Scientist: The target is a DUF3850 domain-containing protein from Flavobacterium psychrophilum: MNSENKGDFESRNLVKKHYLKTVNPYFLAVWDNLKLFEYRKNDRNFEVNDIVYLQEFDPISQLFSGAVITVKITYILKCFDNLNLDYCIFSFVVLEKRKK

The starting nanobody, numbered sequentially, is: QVQLVETGGGLVQAGGSLRLSCAASGNISSITSMGWFRQAPGKQRELVAAILLSGSTKYADSVKGRFTISRDNTKGSVYLQMNSLKPEDTAVYYCAAVTPDFTQRPTFYWGRGTQVTVSS

This is the structural model for those sequences.
């Protein structure tokens, strides 16, 4: 008999996908495996195991380059600074790097 | 904390060429994206070309194939080579630069502009 907790399984299967405009130098730092975390306003309710697409974005042209890094959140630090209570730091593993 | 100064504008005959230069000063190591915008009389400012720190470029459709943007990251300079100029390219050309903060919010810096006039 499968004894898996249905609620826990469904929570993990309800992994959210987030698309984040990511500017340099931070995008390139993740691409180069130097930076394995993001500091972001938590307006998306980030959770462990969520998938994040870090999209290289140019504020001048307002266009995406086509480069994308796919990451999976492994840990989230929330409310770590009383001055920035709606921000979080999340760490991740890189799943894929893609250029178009 | 970044200042931008454009040079190289002027009067040119249709079909001619100009090269615009933009020199940055101040905290130039923080600049990640640079670009050129233009504003013709009675019109809104529009993007001409942009170049990322990686060297990736984007162009307005109206200038593709005629204009080339390039940059020197060590000098904080950006250039616009304008070939096959047309009267409709007549505008004030503005250099732009972006410095993002640690939350990835961009701060834009603009130059004073340089006039380009293309006579028929």
């Amino acid at each position: 008999m499968n004894s898996e907790n249905k609620g826990d399984f469904e929570s993990r299967n309800l992994v959210k996908k987030h698309y984040l405009k990511t500017v340099n130098p931070y995008f390139l730092a993740v691409w180069d495996n130097l930076k394995l975390f993001e500091y972001r306003k938590n307006d998306r309710n980030f959770e462990v195991n969520d998938i994040v697409y870090l999209q290289e974005f140019d504020p001048i042209s307002q266009l995406f380059s086509g480069a994308v890094i796919t990451v999976k959140i492994t840990y989230i630090l929330k409310c770590f600074d009383n001055l920035n209570l709606d921000y979080c730091i999340f760490s991740f593993v890189v799943l894929e790097k893609r250029k178009k | 904390q970044v200042q931008l100064v454009e040079t190289g504008g002027g009067l040119v005959q249709a079909g001619g060429s100009l090269r615009l230069s933009c020199a940055a000063s101040g905290n130039i190591s923080s600049i990640t994206s640079m670009g050129w915008f233009r504003q013709a009389p009675g019109k809104q400012r529009e993007l001409v070309a942009a170049i990322l720190l990686s060297g990736s470029t984007k162009y307005a459709d109206s200038v593709k194939g005629r204009f080339t943007i390039s940059r020197d990251n060590t000098k904080g300079s950006v250039y616009l080579q304008m070939n096959s100029l047309k009267p409709e390219d007549t505008a004030v050309y503005y250099c732009a630069a972006v410095t993002p903060d640690f939350t990835q919010r961009p701060t834009f810096y603009w130059g004073r502009g340089t006039q380009v006039t293309v006579s028929s």

All structures and effects on binding here are computed rather than measured.

The first variant is T103→I/F108→D, in the binder's CDR3. T103 rests against target Y39 and Y87, and F108 against target P59 and I60. Does affinity go up or down?

Colleague: Down, in the prediction. I103 keeps only Y87, and D108 has no lasting contact. A carboxylate is probably a poor cover for the nonpolar P59 and I60.

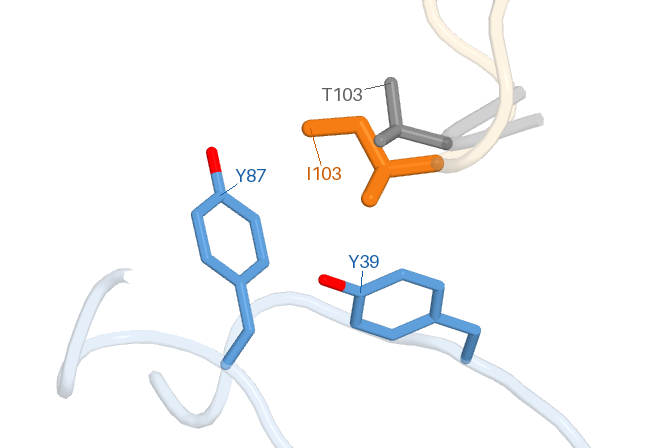
T103→I beside target Y39 and Y87, with the old side chain gray, the new one orange and target residues blue. In every panel, a dashed line is a polar contact in that particular model; the text goes by what most predictions agree on, which may be fewer bonds.

Scientist: Should I prioritize L52→R/V98→I? L52, in CDR2, meets target E56 and D58; V98, in CDR3, meets target P59 and I60.

Colleague: No, predicted binding falls sharply, and no reliable pose emerges. Arginine might seem suited to those acids, but added bulk at either position could spoil the fit.

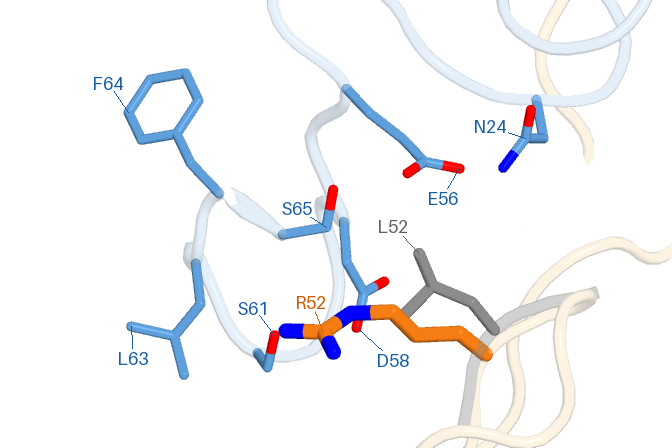
L52→R near target E56 and D58.

Scientist: Is K58→E/Q104→Y favourable? Framework K58 touches target S61 and L63. Q104, in CDR3, nestles against target T22, V23 and Y26, hydrogen-bonding to E38 and the V23 backbone.

Colleague: It is predicted to be strongly unfavourable. E58 keeps the same neighbours. Y104 reaches target R40 but loses the backbone bond, perhaps because tyrosine is too long. The charge reversal may also contribute.

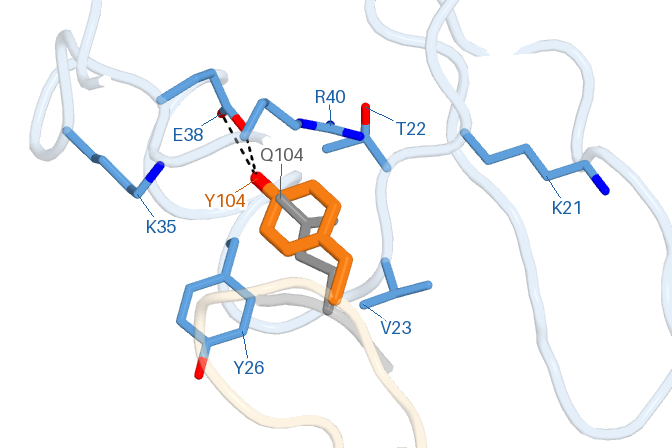
Q104→Y among target V23, Y26, E38 and R40.

Scientist: Which way does A97→F/V98→Q push affinity? In CDR3, A97 grazes target I60, while V98 lies against it and P59.

Colleague: Far down, as modelled, with no dependable placement. Phenylalanine may crowd the loop's base, while glutamine brings a polar group to a nonpolar patch.

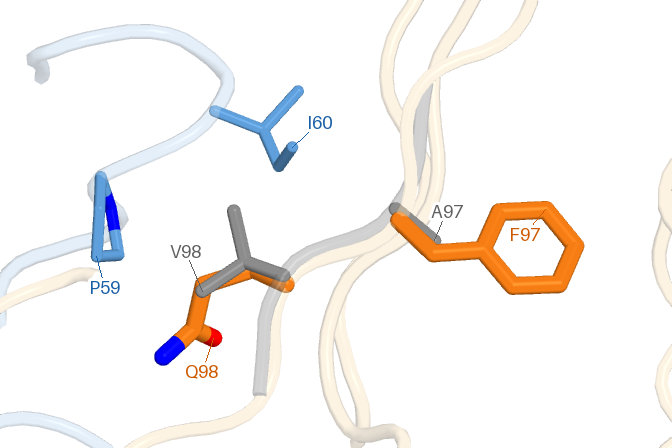
A97→F/V98→Q beside target P59 and I60.

Scientist: Does S54→N/F102→I deserve priority? S54, in CDR2, brushes target E56, and F102, in CDR3, leans on target Y39.

Colleague: Not particularly; expected binding is about the same, so the starting sequence remains the working design. N54 has no steady partner. I102 touches target Y39 and Y26, and its backbone bonds to Y26 in place of binder D101's. A ring seems dispensable at 102.

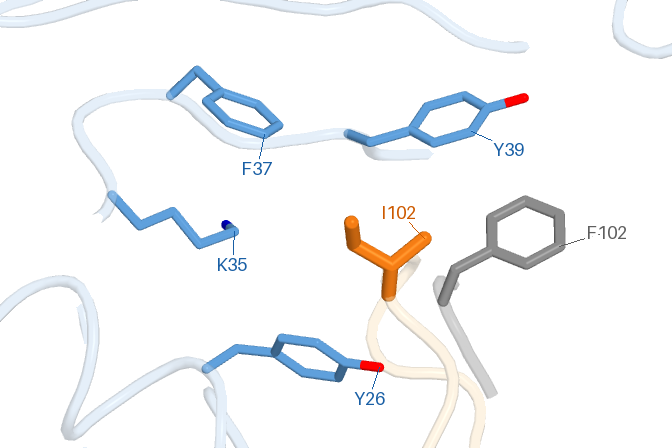
F102→I near target Y26 and Y39.

Scientist: Is A50→L/L52→H a favourable change to CDR2? A50 sits against target I60, and L52 against target E56 and D58.

Colleague: No, computed binding is much weaker and the pose is uncertain. Leucine may not fit where alanine does, though replacing L52 could matter as much.

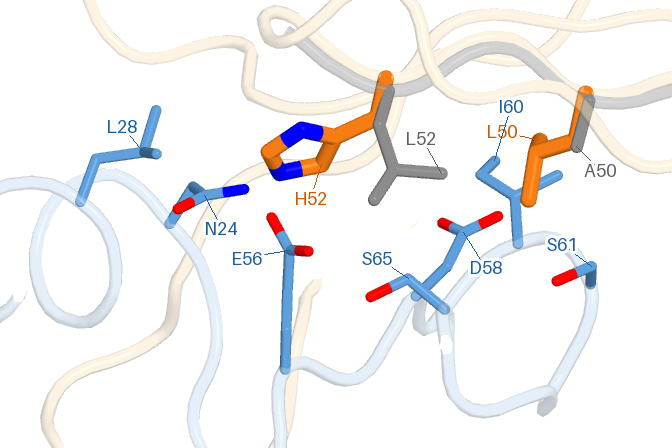
A50→L/L52→H laid onto the working design's pose, near target E56, D58 and I60.

Scientist: Does S33→T/P100→I raise or lower affinity? S33, in CDR1, hydrogen-bonds to target D58 and touches I60. P100, in CDR3, contacts target V23.

Colleague: It lowers predicted affinity greatly, leaving no trustworthy complex. Threonine keeps a hydroxyl, but its methyl may crowd the site, and losing proline may loosen CDR3.

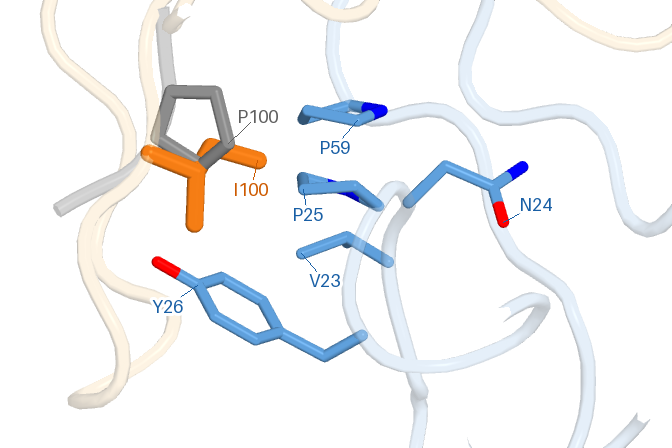
P100→I near target V23 and Y26.

Scientist: Should I put F102→Q/Q104→T high on my list? F102 contacts target Y39, and Q104 bonds to target E38 and the V23 backbone.

Colleague: No, modelled binding drops steeply, and the nanobody has no convincing position. Threonine may be too short to span both of glutamine's partners, while position 102 loses hydrophobic surface.

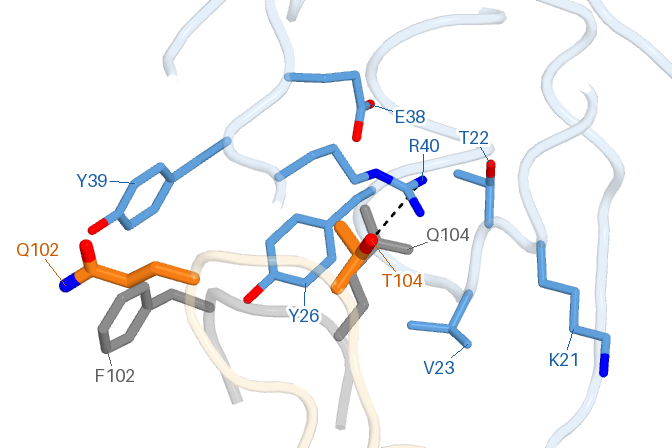
F102→Q/Q104→T near target V23, E38 and Y39.

Scientist: Would A50→M/F102→Y favour binding? A50 adjoins target I60, and F102 target Y39.

Colleague: The prediction is heavily against it, with no clear binding arrangement. Both variants that enlarge A50 fare badly, which suggests little room near I60, although neither isolates that edit.

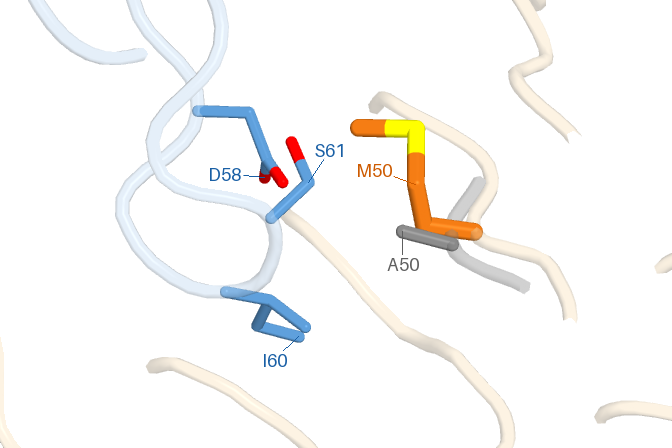
A50→M beside target D58, I60 and S61.

Scientist: Where does T32→L/V98→L take affinity? T32, in CDR1, touches target N24, and V98 covers target P59 and I60.

Colleague: Far lower, by the calculation. The pose is too uncertain to read contacts from, but either larger side chain might obstruct a close approach.

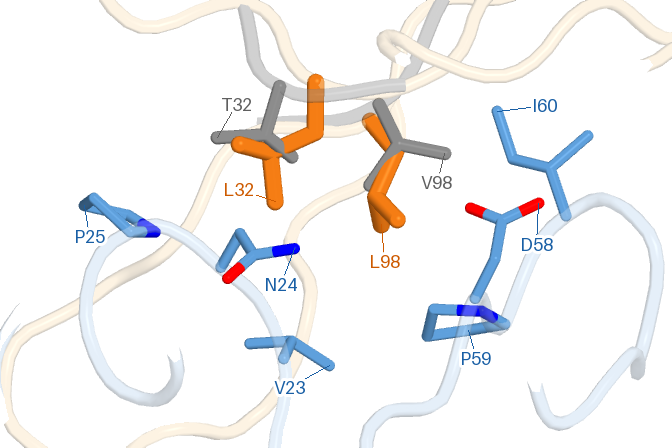
T32→L/V98→L near target N24, P59 and I60.

Scientist: Is T103→L/Q104→H worth prioritizing? T103 meets target Y39 and Y87. Q104 sits among target T22, V23 and Y26, bonding to E38 and the V23 backbone.

Colleague: Yes, predicted binding rises, and this becomes the working design. Both new residues keep those contacts and reach target R40, with H104 hydrogen-bonding to it. Histidine's compact ring can both donate and accept hydrogen bonds, which plausibly suits a site holding E38 and R40. Elsewhere, binder F102 gains contact with target Y26, while binder T32, L52 and D101 lose links to target N24, E56 and Y26, respectively.

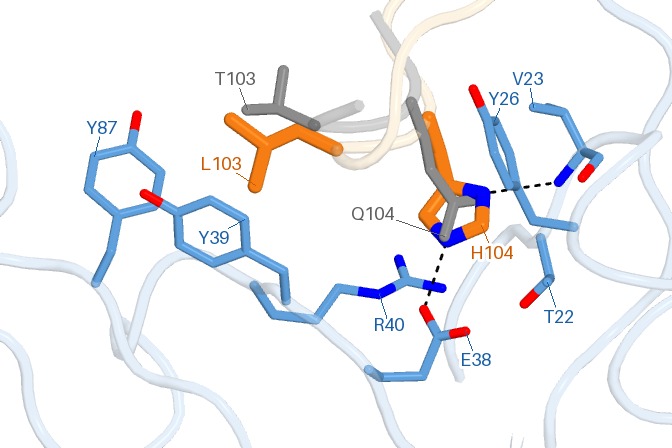
T103→L/Q104→H among target V23, E38, Y39, R40 and Y87.

Scientist: On that background, is A97→S/L103→S favourable? A97 only skims target I60, whereas L103 contacts target Y39, R40 and Y87.

Colleague: Yes, it is favourable in the model, and both edits carry forward. S97 still skims I60, and S103 keeps only Y39. Binder H104 now also presses against target E38, while binder F102 loses a backbone bond to target Y26. A smaller neighbour might let histidine settle, but the contacts don't clearly explain the gain.

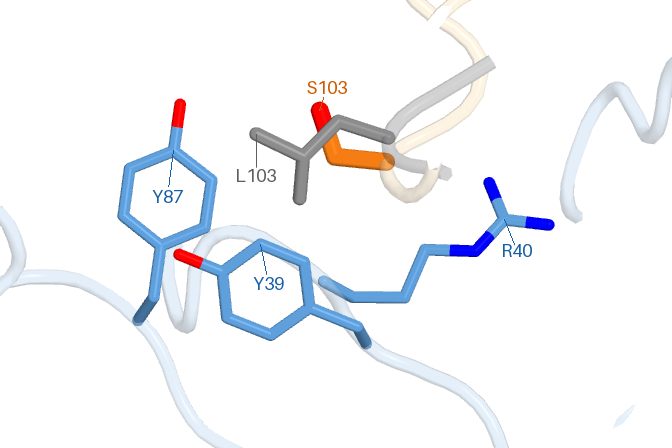
L103→S beside target Y39, R40 and Y87.

Scientist: Does S54→T/F102→L move affinity up or down? S54 currently has no steady contact, and F102 rests on target Y26.

Colleague: Up, as predicted, and the working design takes both. L102 keeps Y26, and T54 lightly brushes target N24, L28 and E56. Binder L53 gains target N24 and P25, so threonine may help position CDR2, though the edits' effects can't be separated.

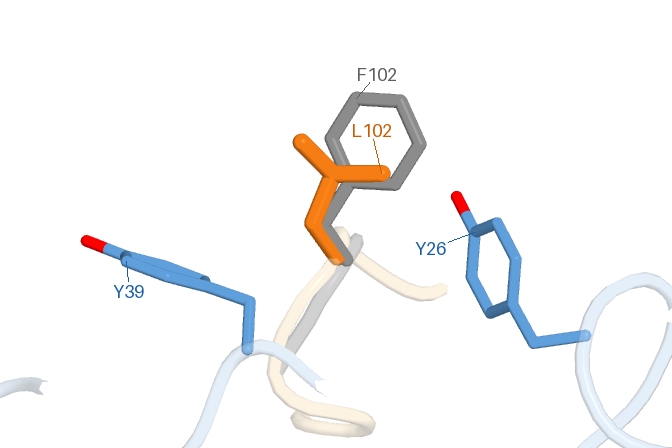
F102→L near target Y26 and Y39.

Scientist: Should V98→N/P106→E be a priority? Both CDR3 residues touch target P59, and V98 also touches I60.

Colleague: No, expected binding falls a long way. Those contacts persist, and E106 even hydrogen-bonds to target Q62, but binder L53 loses target N24 and P25, and H104 no longer presses against target E38. Burying polar groups beside P59 and I60 probably costs more than one bond repays.

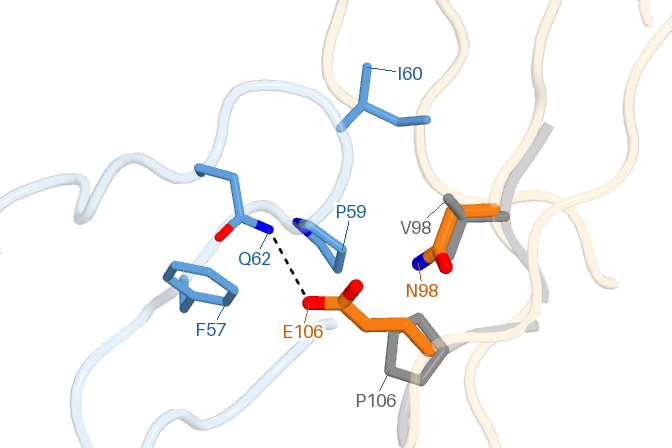
V98→N/P106→E beside target P59, I60 and Q62.

Scientist: Is D101→T/S103→A helpful for binding? In CDR3, D101 grazes target Y26, and S103 now touches both target Y39 and Y87.

Colleague: No, it is computed to be very harmful. Both positions keep their contacts, but binder L53 loses target N24 and P25, and binder P100 shifts from target V23 to P25. The aspartate or serine may support the loop's shape; local contacts don't explain so large a drop.

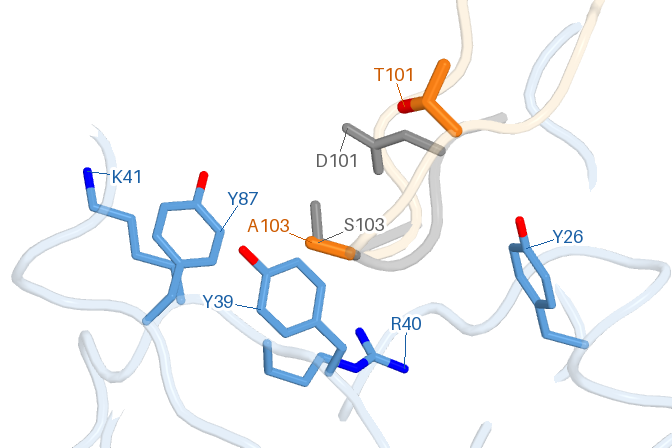
D101→T/S103→A near target Y26, Y39 and Y87.

Scientist: How does V98→L/P100→V shift affinity? V98 lies on target P59 and I60, and P100 on target V23 and Y26.

Colleague: Downward, in the prediction. All those contacts survive, and V100 adds a backbone hydrogen bond to Y26, so contacts alone don't account for it. Leucine may fit less neatly, or the loop may miss proline's rigidity.

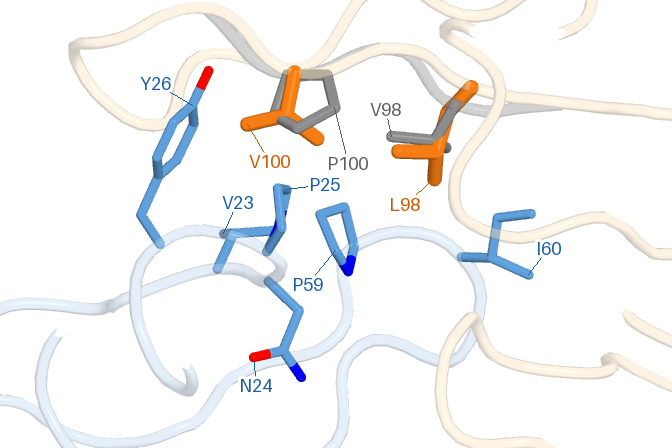
V98→L/P100→V near target V23, Y26, P59 and I60.

Scientist: Would you prioritize S33→R/L102→V? S33 bonds to target D58 and touches I60, while L102 contacts target Y26.

Colleague: No, predicted binding is far weaker, with no credible pose. Arginine could pair with aspartate in principle, but probably cannot fit into serine's space. The shorter valine may contribute too.

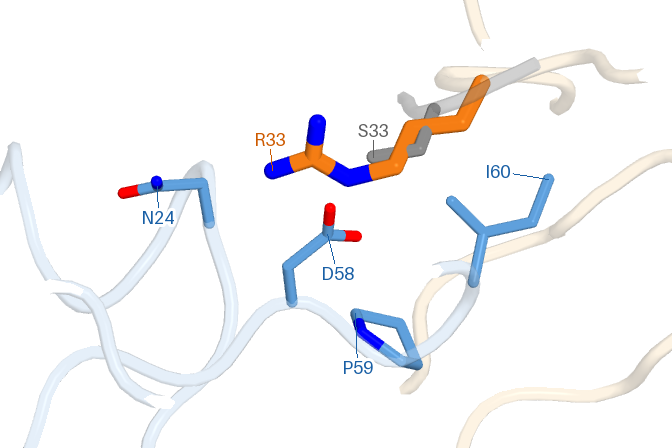
S33→R beside target D58 and I60.

Scientist: Which design is best overall?

Colleague: The one carrying S54→T/A97→S/F102→L/T103→S/Q104→H, predicted to bind far better than the start, with a confidently modelled interface: QVQLVETGGGLVQAGGSLRLSCAASGNISSITSMGWFRQAPGKQRELVAAILLTGSTKYADSVKGRFTISRDNTKGSVYLQMNSLKPEDTAVYYCASVTPDLSHRPTFYWGRGTQVTVSS

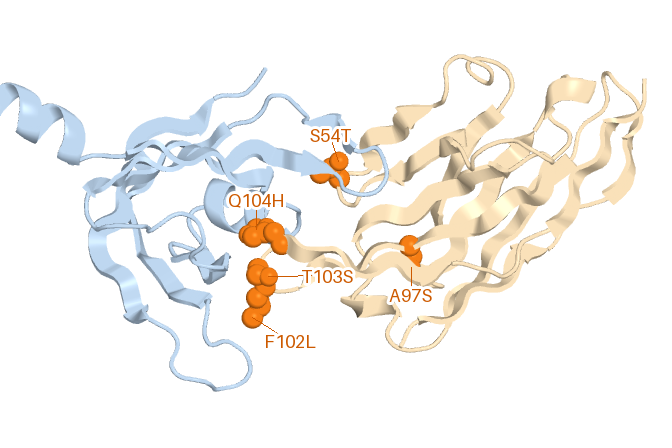
The whole final complex, with the target pale blue, the binder pale orange and side chains that differ from the start as orange spheres.

Scientist: What does this target want from a binder?

Colleague: The predictions favour a close fit at two patches. Around target P59 and I60, they favour nonpolar cover from binder F37, A50, V98, P106 and F108. Beside these, the binder's small S33 hydrogen-bonds to target D58, and its L47, L52 and K58 line the edge.

At the other patch, they favour histidine at binder 104, bonding to target E38, R40 and the V23 backbone. Nonpolar binder L53, P100 and L102 cover the target stretch from V23 to Y26, while the small, polar S103 meets target Y39 and Y87, and binder R105 bonds to Y87.

Because the edits come in pairs, each preference is an inference. Still, the predictions argue against enlarging binder S33 or A50, replacing L52, V98 or P100, changing D101 and S103 together, or placing acids against target P59. Tyrosine and threonine at 104 also look best avoided.